Substitutions in a minibinder against a dinitrogenase iron-molybdenum cofactor biosynthesis protein

The surface covered by the binder consisted of a helix, the loop leading into it, and neighbouring loops that presented arginines and a phenylalanine. It belonged to a bacterial dinitrogenase iron-molybdenum cofactor biosynthesis protein, and the binder was a helical miniprotein of 87 residues. All structures and effects on binding described here came from computational prediction, and none was measured in the laboratory.

Target sequence: MKICITSQGDNLDSQVDPRFGRCKYFIIVDPETMEFEAIENPNINAFGGAGTDSAQIIASKGVEIVLTGDVGPNASRALESAGIKVITGITGSVKDIIEKYKKGDD

Starting binder sequence: SPMTFEELARELFRLKRLAIDAFVAGDDELFRRYKNEFTRVFFQVPEEKVDELNRRIYEDFLRYGGSLSLEALRRFMRSPAFDQLFF

A model of the two together, with the target as the first chain:
Amino acid sequence: MKICITSQGDNLDSQVDPRFGRCKYFIIVDPETMEFEAIENPNINAFGGAGTDSAQIIASKGVEIVLTGDVGPNASRALESAGIKVITGITGSVKDIIEKYKKGDD
Amino acid sequence: SPMTFEELARELFRLKRLAIDAFVAGDDELFRRYKNEFTRVFFQVPEEKVDELNRRIYEDFLRYGGSLSLEALRRFMRSPAFDQLFF
């Protein structure tokens, strides 16, 4: 099972990026193994389609849950269509968020 | 009863403008309420019409943006609020 946290940097000490579609990085992690991949978001400067295109990227990685600040309407539709849950209101370091998720605190 | 495409468009224009007004006023709670309502109405748009409606919503924003100060418009477009309404 894989989760995605939107991130301002490419490592677990980075701060959460409050944007989904145009976030700087997607951190995709297996919370059981703590193996992770950082994907630089090609949509960071996109003018249109960023929410839909970013949802496709994380869907292609087998992500089941996204933790982010918030999502826009196009991202919201695309994530729902892909069966990906969204947890909003997320702030702080990526590492801290992963630890909270592992304890079952949402 | 279901809203027509034109009724959806008018409601989405109204809600987006209200959300932007709330952002400019610094009213985070009101912004969030209008953003959430915008998303709920947006889910009623038929999939095959989403691209057209997004174009019309952006065109409406350009018209509305002309009534904002340049500083307010720039601040909005550089903020996460812009992403939460447009992406």
């Amino acid at each position: 099972m894989k989760i995605c946290i939107t991130s301002q940097g490419d490592n677990l000490d980075s701060q959460v990026d409050p944007r989904f579609g145009r976030c700087k990085y997607f951190i995709i992690v297996d919370p059981e193994t703590m193996e992770f991949e950082a994907i630089e978001n090609p949509n960071i400067n996109a003018f249109g389609g960023a929410g839909t295109d970013s949802a496709q990227i994380i869907a292609s990685k087998g992500v089941e849950i996204v933790l982010t600040g918030d999502v826009g309407p196009n991202a919201s539709r695309a994530l729902e269509s892909a069966g990906i849950k969204v947890i909003t209101g997320i702030t702080g370091s990526v590492k801290d968020i992963i630890e909270k998720y592992k304890k079952g605190d949402d | 009863s279901p809203m027509t495409f034109e009724e959806l468009a008018r409601e989405l224009f109204r809600l987006k403008r209200l959300a932007i007004d709330a952002f400019v006023a610094g009213d985070d709670e009101l912004f969030r309420r209008y953003k959430n309502e915008f998303t709920r109405v947006f889910f009623q748009v038929p999939e095959e019409k989403v691209d057209e409606l997004n174009r019309r919503i952006y065109e409406d924003f350009l018209r509305y943006g002309g009534s904002l100060s340049l500083e307010a418009l720039r601040r909005f477009m550089r903020s996460p609020a812009f992403d939460q309404l447009f992406f």

In the starting model, Phe38, Phe42 and Phe43 of the binder's second helix lay along the target helix between Pro73 and Glu80. The binder's third helix reached target Arg77, Asn74 and Phe47, while its C-terminal region met target Arg19, Arg22 and Asp70. A script chose the substitutions. Each mutant was made from, and compared with, the best design up to that point, here called the working design.

The first mutant carried D83G. Asp83, in the binder's fifth helix, had rested against target Arg19 and formed salt bridges with both Arg19 and Arg22. The mutant ranked lower than the starting design, and its position on the target could not be predicted reliably. Glycine removed a negative charge from between the arginines and is also a poor helix former, so either effect could have contributed.

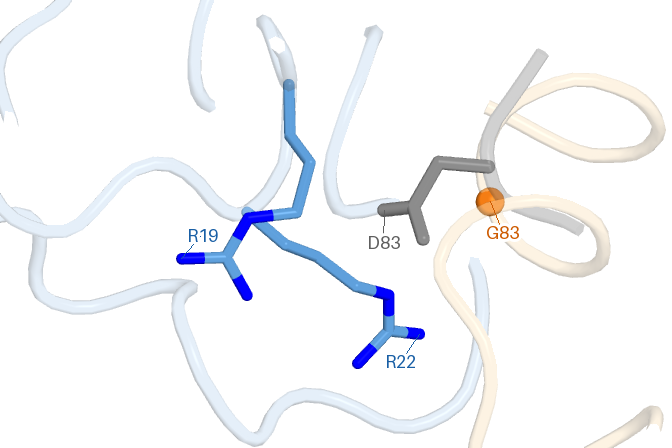
D83G is shown with target Arg19 and Arg22, with the old side chain in gray, the new one in orange and target residues in blue, as in all the close-ups. Only one of the repeated predictions is pictured each time, with dashes for its possible hydrogen bonds; some don't hold up in repeat predictions, and the text doesn't count them.

The next substitution, Q84A, altered the adjacent binder residue, a glutamine that had lain against target Asp70. Predicted affinity was much higher, and this mutant became the working design. Ala84 still touched Asp70, and binder Lys35 gained a hydrogen bond to the backbone of target Val71, although binder Arg78 and Asp83 lost their polar links to target Arg19. The small, helix-favoring alanine may have let the binder settle more closely against the loop carrying Asp70.

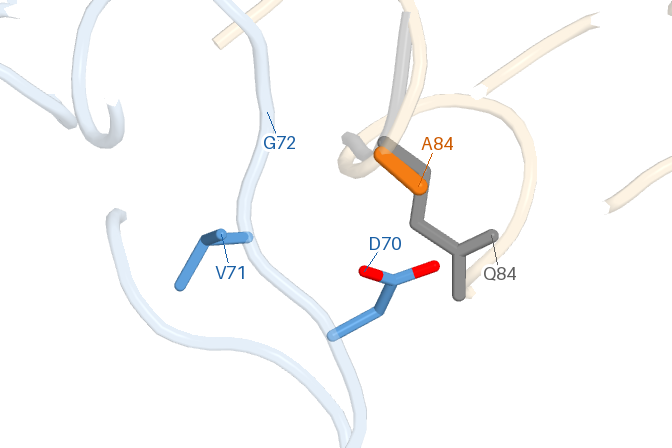
Q84A is shown beside target Asp70, Val71 and Gly72.

In the binder's third helix, Asn54 formed a hydrogen bond with target Asn74. When the substitution N54S shortened this side chain, the design ranked far worse. Ser54 made only marginal contact with Asn74, and the return of the links from binder Arg78 and Asp83 to target Arg19 did not compensate. Serine can form hydrogen bonds, but it was probably too short to supply this one.

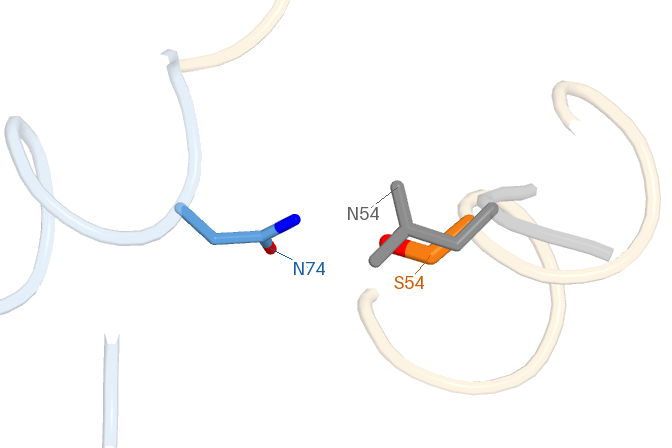
N54S is shown with target Asn74.

F42Y added a hydroxyl group to a ring in the binder's second helix. Phe42 had been seated against target Pro73, Asn74 and Arg77, with a backbone hydrogen bond to Arg77 as well. The calculation strongly disfavored the mutant and gave no dependable arrangement of the complex. One interpretation was that the ring occupied a closely fitted site, with neither room nor a partner for a polar group at its tip.

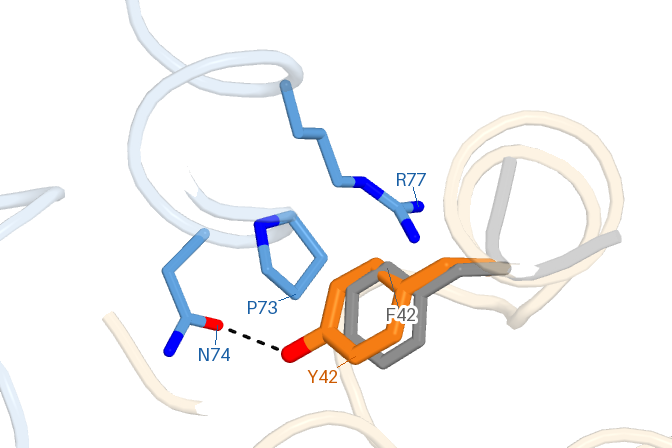
F42Y is shown among target Pro73, Asn74 and Arg77.

Pro46, in the loop between the binder's second and third helices, only grazed target Arg77. The P46I mutant was predicted to bind much worse, and its placement on the target was uncertain. So slight a contact did not explain the result. Proline restricts the backbone, however, and may have held the loop in a shape that presented the flanking Val45 and Glu47 to target Arg77.

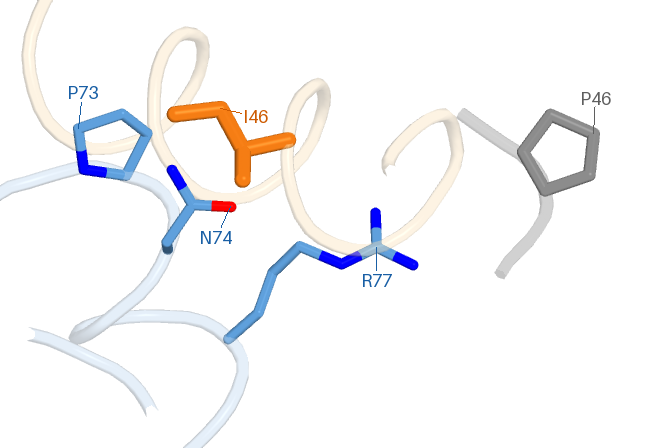
P46I, laid onto the earlier design's pose, is shown with target Pro73, Asn74 and Arg77.

With F42D, a short acidic side chain replaced the binder ring that had contacted target Pro73, Asn74 and Arg77. This mutant ranked lower. Asp42 formed a salt bridge with Arg77, and binder Val50 came into contact with the same arginine, but the packing against Pro73 and Asn74 disappeared. Arg77 also lost its hydrogen bonds to the backbone of binder Phe43 and Val45 and its salt bridge with binder Glu47. The new charge pair thus appeared to displace an existing network while leaving the ring's site unfilled.

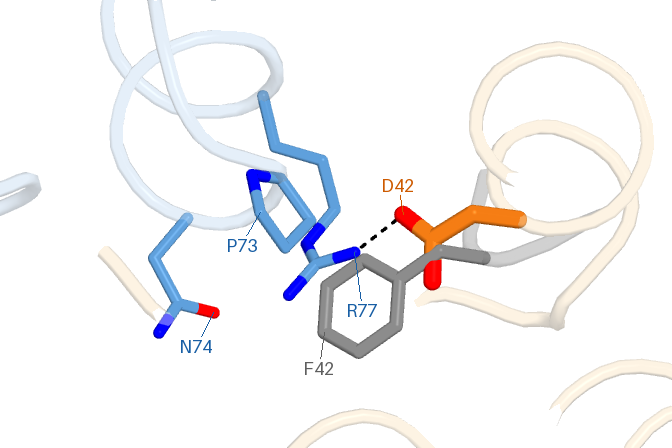
F42D is shown with target Pro73, Asn74 and Arg77.

At the binder's C terminus, F87T exchanged an aromatic residue for a small polar one. In the working design, Phe87 lay against target Arg22 and Ala50, and its backbone was hydrogen bonded to that of target Ala75. The mutant was favored by the calculation and was carried forward together with Q84A. Thr87 gave up the ring's contacts but made backbone hydrogen bonds with both Asn74 and Ala75, and binder Arg78 and Asp83 recovered their links to target Arg19. A smaller terminal residue may have allowed the main chain to fit better at the start of the target helix, where backbone amides are available for hydrogen bonding.

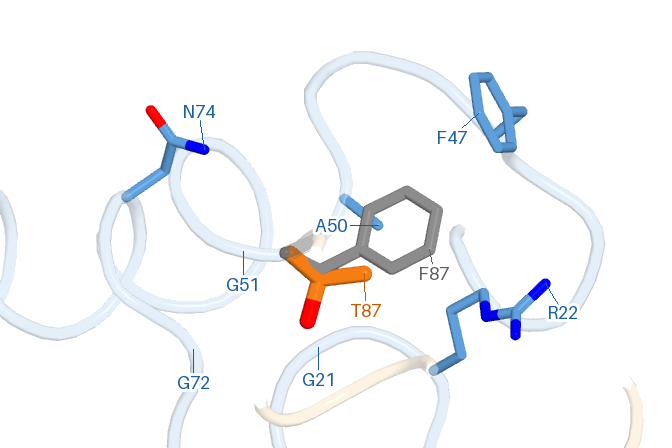
F87T is shown with nearby target residues, including Arg22, Phe47, Ala50 and Asn74.

Arg78, in the binder's fourth helix, was joined to target Arg19 by a backbone hydrogen bond. With R78W, predicted affinity was far lower. The tryptophan lay against target Phe47 instead, and binder Tyr58 lost its own contact with that ring. Binder Asp83 gained packing against target Arg22 but lost its salt bridge to Arg19, while binder Thr87 touched target Ala50. The bulky indole seemed to have taken the place of an existing aromatic contact while loosening the hold on Arg19.

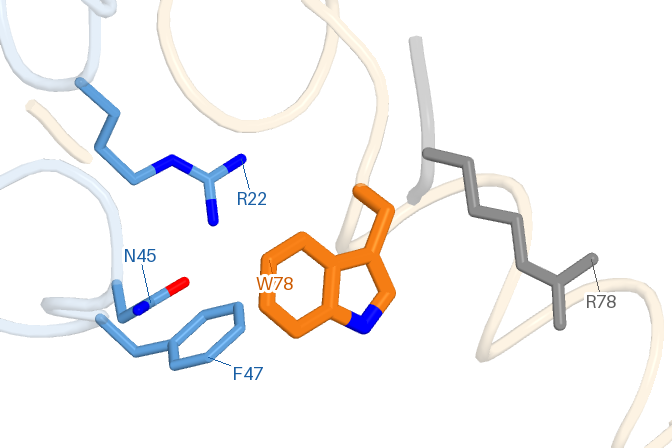
R78W is shown near target Arg22, Asn45 and Phe47.

F42L kept binder position 42 hydrophobic while removing the ring that had met target Pro73, Asn74 and Arg77. The design ranked much worse. Leu42 retained the Pro73 contact and the backbone hydrogen bond to Arg77, but no longer packed against Asn74 or Arg77. Binder Phe43 lost its bond to Arg77 and its contact with target Glu80, and binder Arg78 lost its bond to target Arg19. Taken with the tyrosine and aspartate results, this suggested that the site favored the particular size and flat, nonpolar shape of phenylalanine.

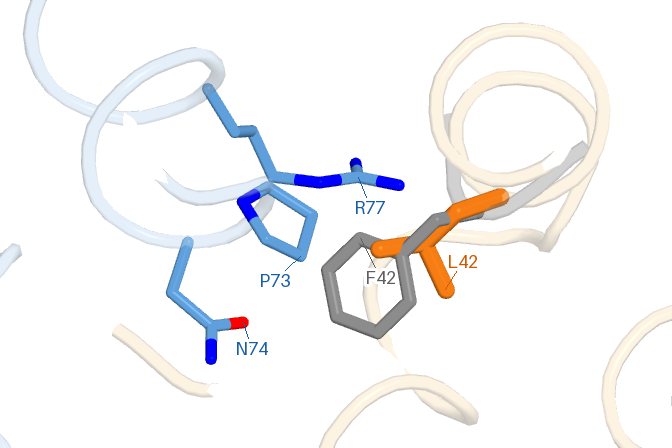
F42L is shown against target Pro73, Asn74 and Arg77.

The same exchange was made in the binder's fifth helix as F86L, where the phenylalanine had only brushed target Pro73 and Asn74. The mutant was predicted to bind worse. Leu86 was equally peripheral, but contacts shifted elsewhere. Binder Phe61 and Met77 reached target Phe47, and Met77 gained a backbone hydrogen bond with target Arg22. Meanwhile, binder Phe43 lost its bond to target Arg77 and its contact with Glu80, and binder Arg78 lost its bond to target Arg19. Phe86 may therefore have acted indirectly, by supporting the arrangement of the binder's helices.

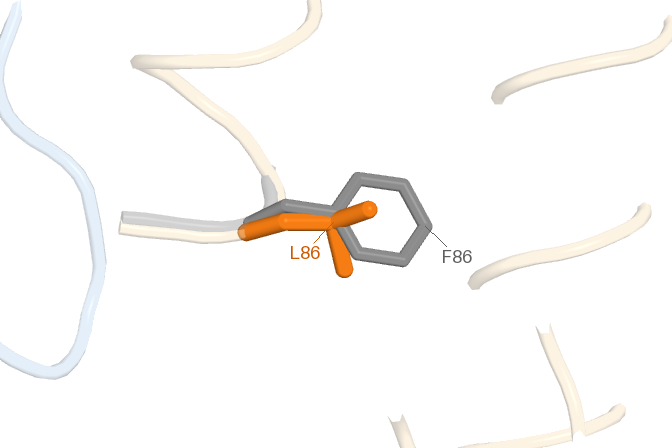
F86L is shown alone, since no target residue was close enough to be drawn.

N54Q lengthened by one methylene group the binder side chain that was hydrogen bonded to target Asn74. It ranked far lower than the working design. Gln54 scarcely reached Asn74, and no other contact changed. Because the amide was conserved, the result pointed to geometry: like the shorter serine, the longer glutamine apparently could not put its polar group in the required place.

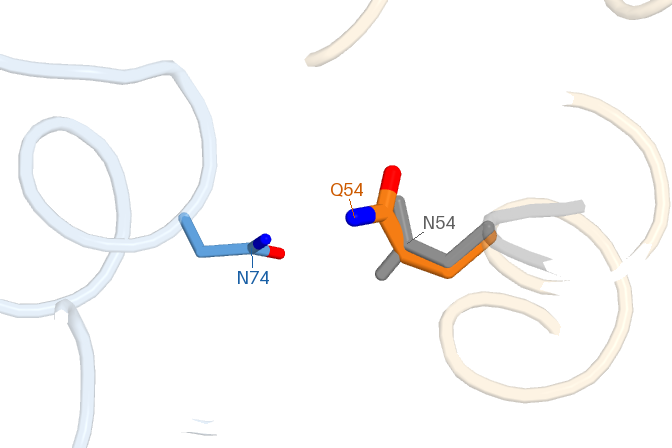
N54Q is shown beside target Asn74.

Phe43, at the end of the binder's second helix, covered target Ser76, Arg77 and Glu80 and made a backbone hydrogen bond with Arg77. The F43V mutant ranked about the same as the working design and was not retained. Val43 kept the bond and the packing with Arg77 but did not reach Ser76 or Glu80. Binder Val50 gained contact with Arg77, while binder Lys35 lost its hydrogen bond to target Val71. These changes may have roughly balanced, and an aromatic ring seemed dispensable at this position.

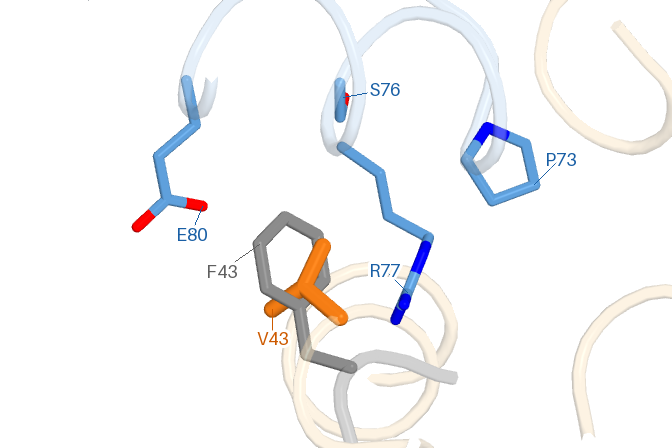
F43V is shown with target Pro73, Ser76, Arg77 and Glu80.

In N54L, the binder amide that bonded to target Asn74 gave way to a nonpolar side chain of similar size. This was heavily disfavored by the calculation, which could not place the binder with confidence. Leucine has no side-chain donor or acceptor, so the outcome was consistent with a need for the hydrogen bond itself.

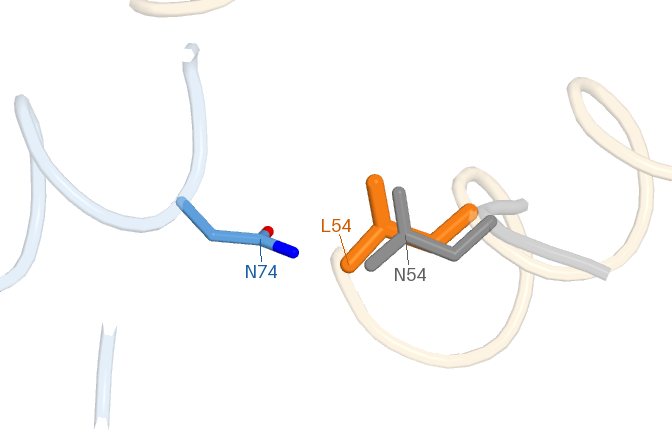
N54L is shown with target Asn74.

F38Y introduced a hydroxyl on the ring in the binder's second helix that rested on target Pro73. Predicted affinity was essentially unchanged, and the working design kept its phenylalanine. Tyr38 made the same contact with Pro73, a type of pairing common between aromatic rings and proline. In contrast to position 42, one helical turn away, this position presumably left space for the hydroxyl.

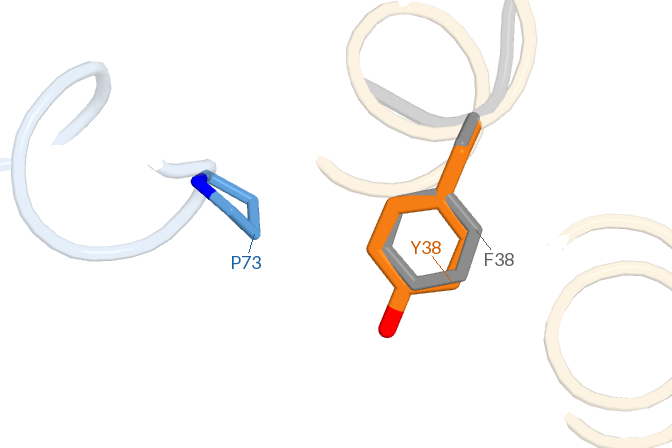
F38Y is shown against target Pro73.

F43M placed a long, flexible side chain where binder Phe43 had contacted target Ser76, Arg77 and Glu80. The mutant ranked higher and became the working design, now containing F43M, Q84A and F87T. Met43 preserved all of that packing and the backbone hydrogen bond to Arg77, and binder Val50 gained contact with Arg77. Valine at position 43 had also brought in Val50, so that contact alone was unlikely to explain the gain. Methionine may have combined it with a reach along the target helix that valine lacked.

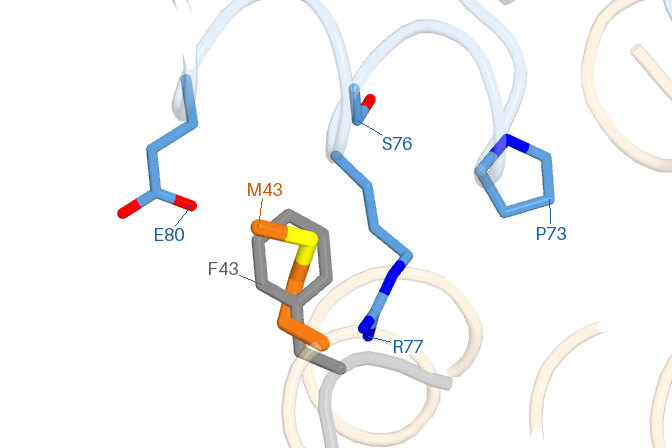
F43M is shown with target Pro73, Ser76, Arg77 and Glu80.

The substitution R78K conserved the positive charge of the binder residue that formed a backbone hydrogen bond with target Arg19. The ranking was practically unaltered, and arginine was kept. Lys78 made the same bond, indicating that the guanidinium group was not required. Alongside the tryptophan result, this suggested that the position accommodated a flexible, basic side chain more readily than a bulky aromatic one.

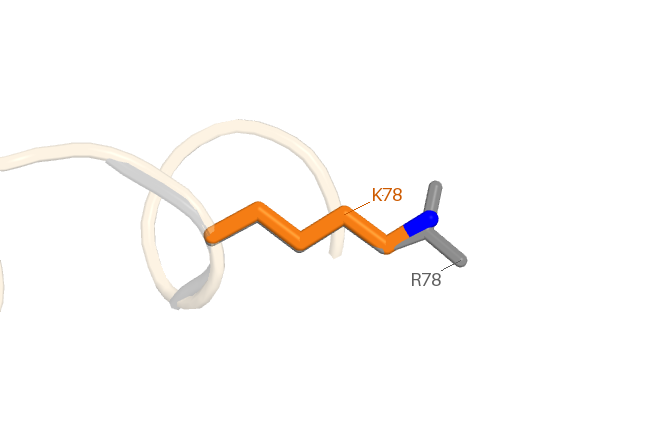
R78K is shown with no target residue near enough to be drawn.

N54K put a long, basic side chain in place of the binder's hydrogen-bonding partner for target Asn74. The mutant was predicted to bind far worse. Lys54 lay against Asn74 without bonding to it, and contacts were lost between binder Val50 and target Arg77 and between binder Pro80 and target Arg19. As with serine, glutamine and leucine, the likely cause was a failure to reproduce the hydrogen bond made by asparagine.

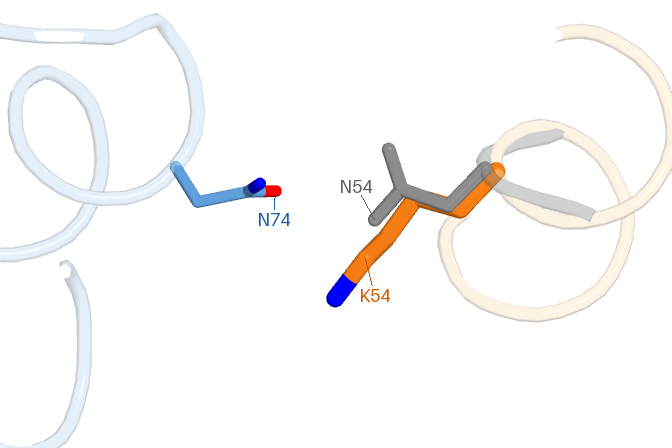
N54K is shown next to target Asn74.

Pro80, at the start of the binder's fifth helix, sat against target Pro18 and Arg19. Its replacement by tryptophan, P80W, ranked worse. Trp80 found no consistent contact with the target, and the hydrogen bond from binder Arg78 and the salt bridge from binder Asp83 to Arg19 were both lost. The compact proline, which is well suited to the first turn of a helix, probably fitted this loop in a way the large indole could not.

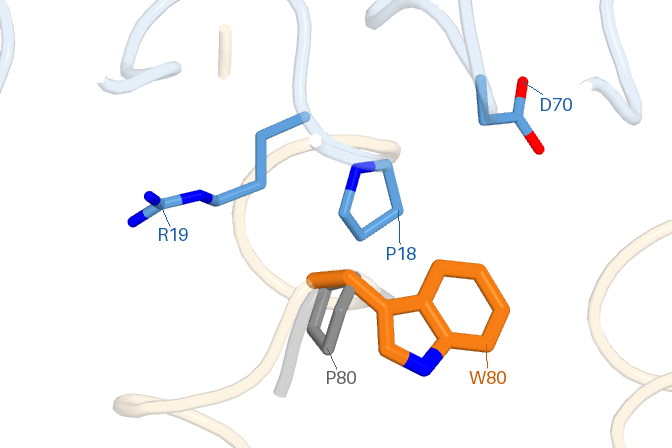
P80W is shown near target Pro18, Arg19 and Asp70.

The best design overall thus carried F43M, Q84A and F87T. It ranked far higher than the starting design, and its interface was predicted with confidence.

Final binder sequence: SPMTFEELARELFRLKRLAIDAFVAGDDELFRRYKNEFTRVFMQVPEEKVDELNRRIYEDFLRYGGSLSLEALRRFMRSPAFDALFT

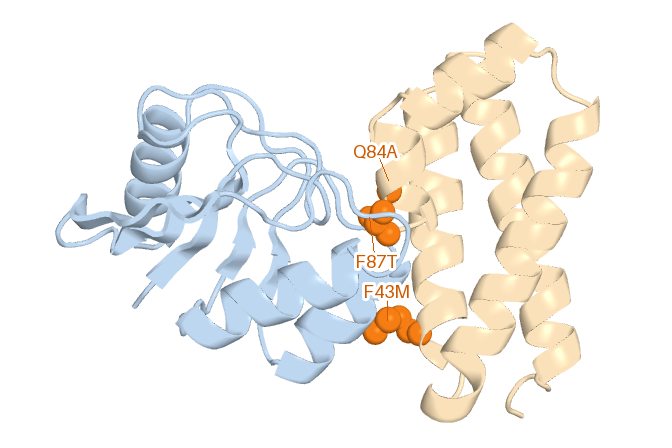
The whole final complex is shown with the target in pale blue, the binder in pale orange and the side chains that differ from the start as orange spheres.

Taken together, the predictions favored a binder that gripped the target helix at Pro73, Asn74 and Arg77. The most demanding binder positions were 42, where phenylalanine was preferred to every alternative tried, and 54, where only asparagine made the hydrogen bond to Asn74. Position 38 accepted phenylalanine or tyrosine, and position 43 did best with methionine. Target Arg77 was further held by binder Val45, Glu47 and Val50, around a loop that favored Pro46.

Elsewhere, the favored design matched the target's charges, with binder Asp83 facing Arg19 and Arg22 and binder Arg32 and Lys35 facing Asp70, although the latter pair was never varied. The calculations preferred small residues at binder positions 84 and 87, alanine and threonine respectively, together with arginine or lysine at 78, proline at 80 and phenylalanine at 86. They argued against tryptophan at 78 or 80, glycine at 83, and trading the ring at 42 for a salt bridge. They also cautioned against assuming that residues with little target contact, such as binder Pro46 and Phe86, were free to change.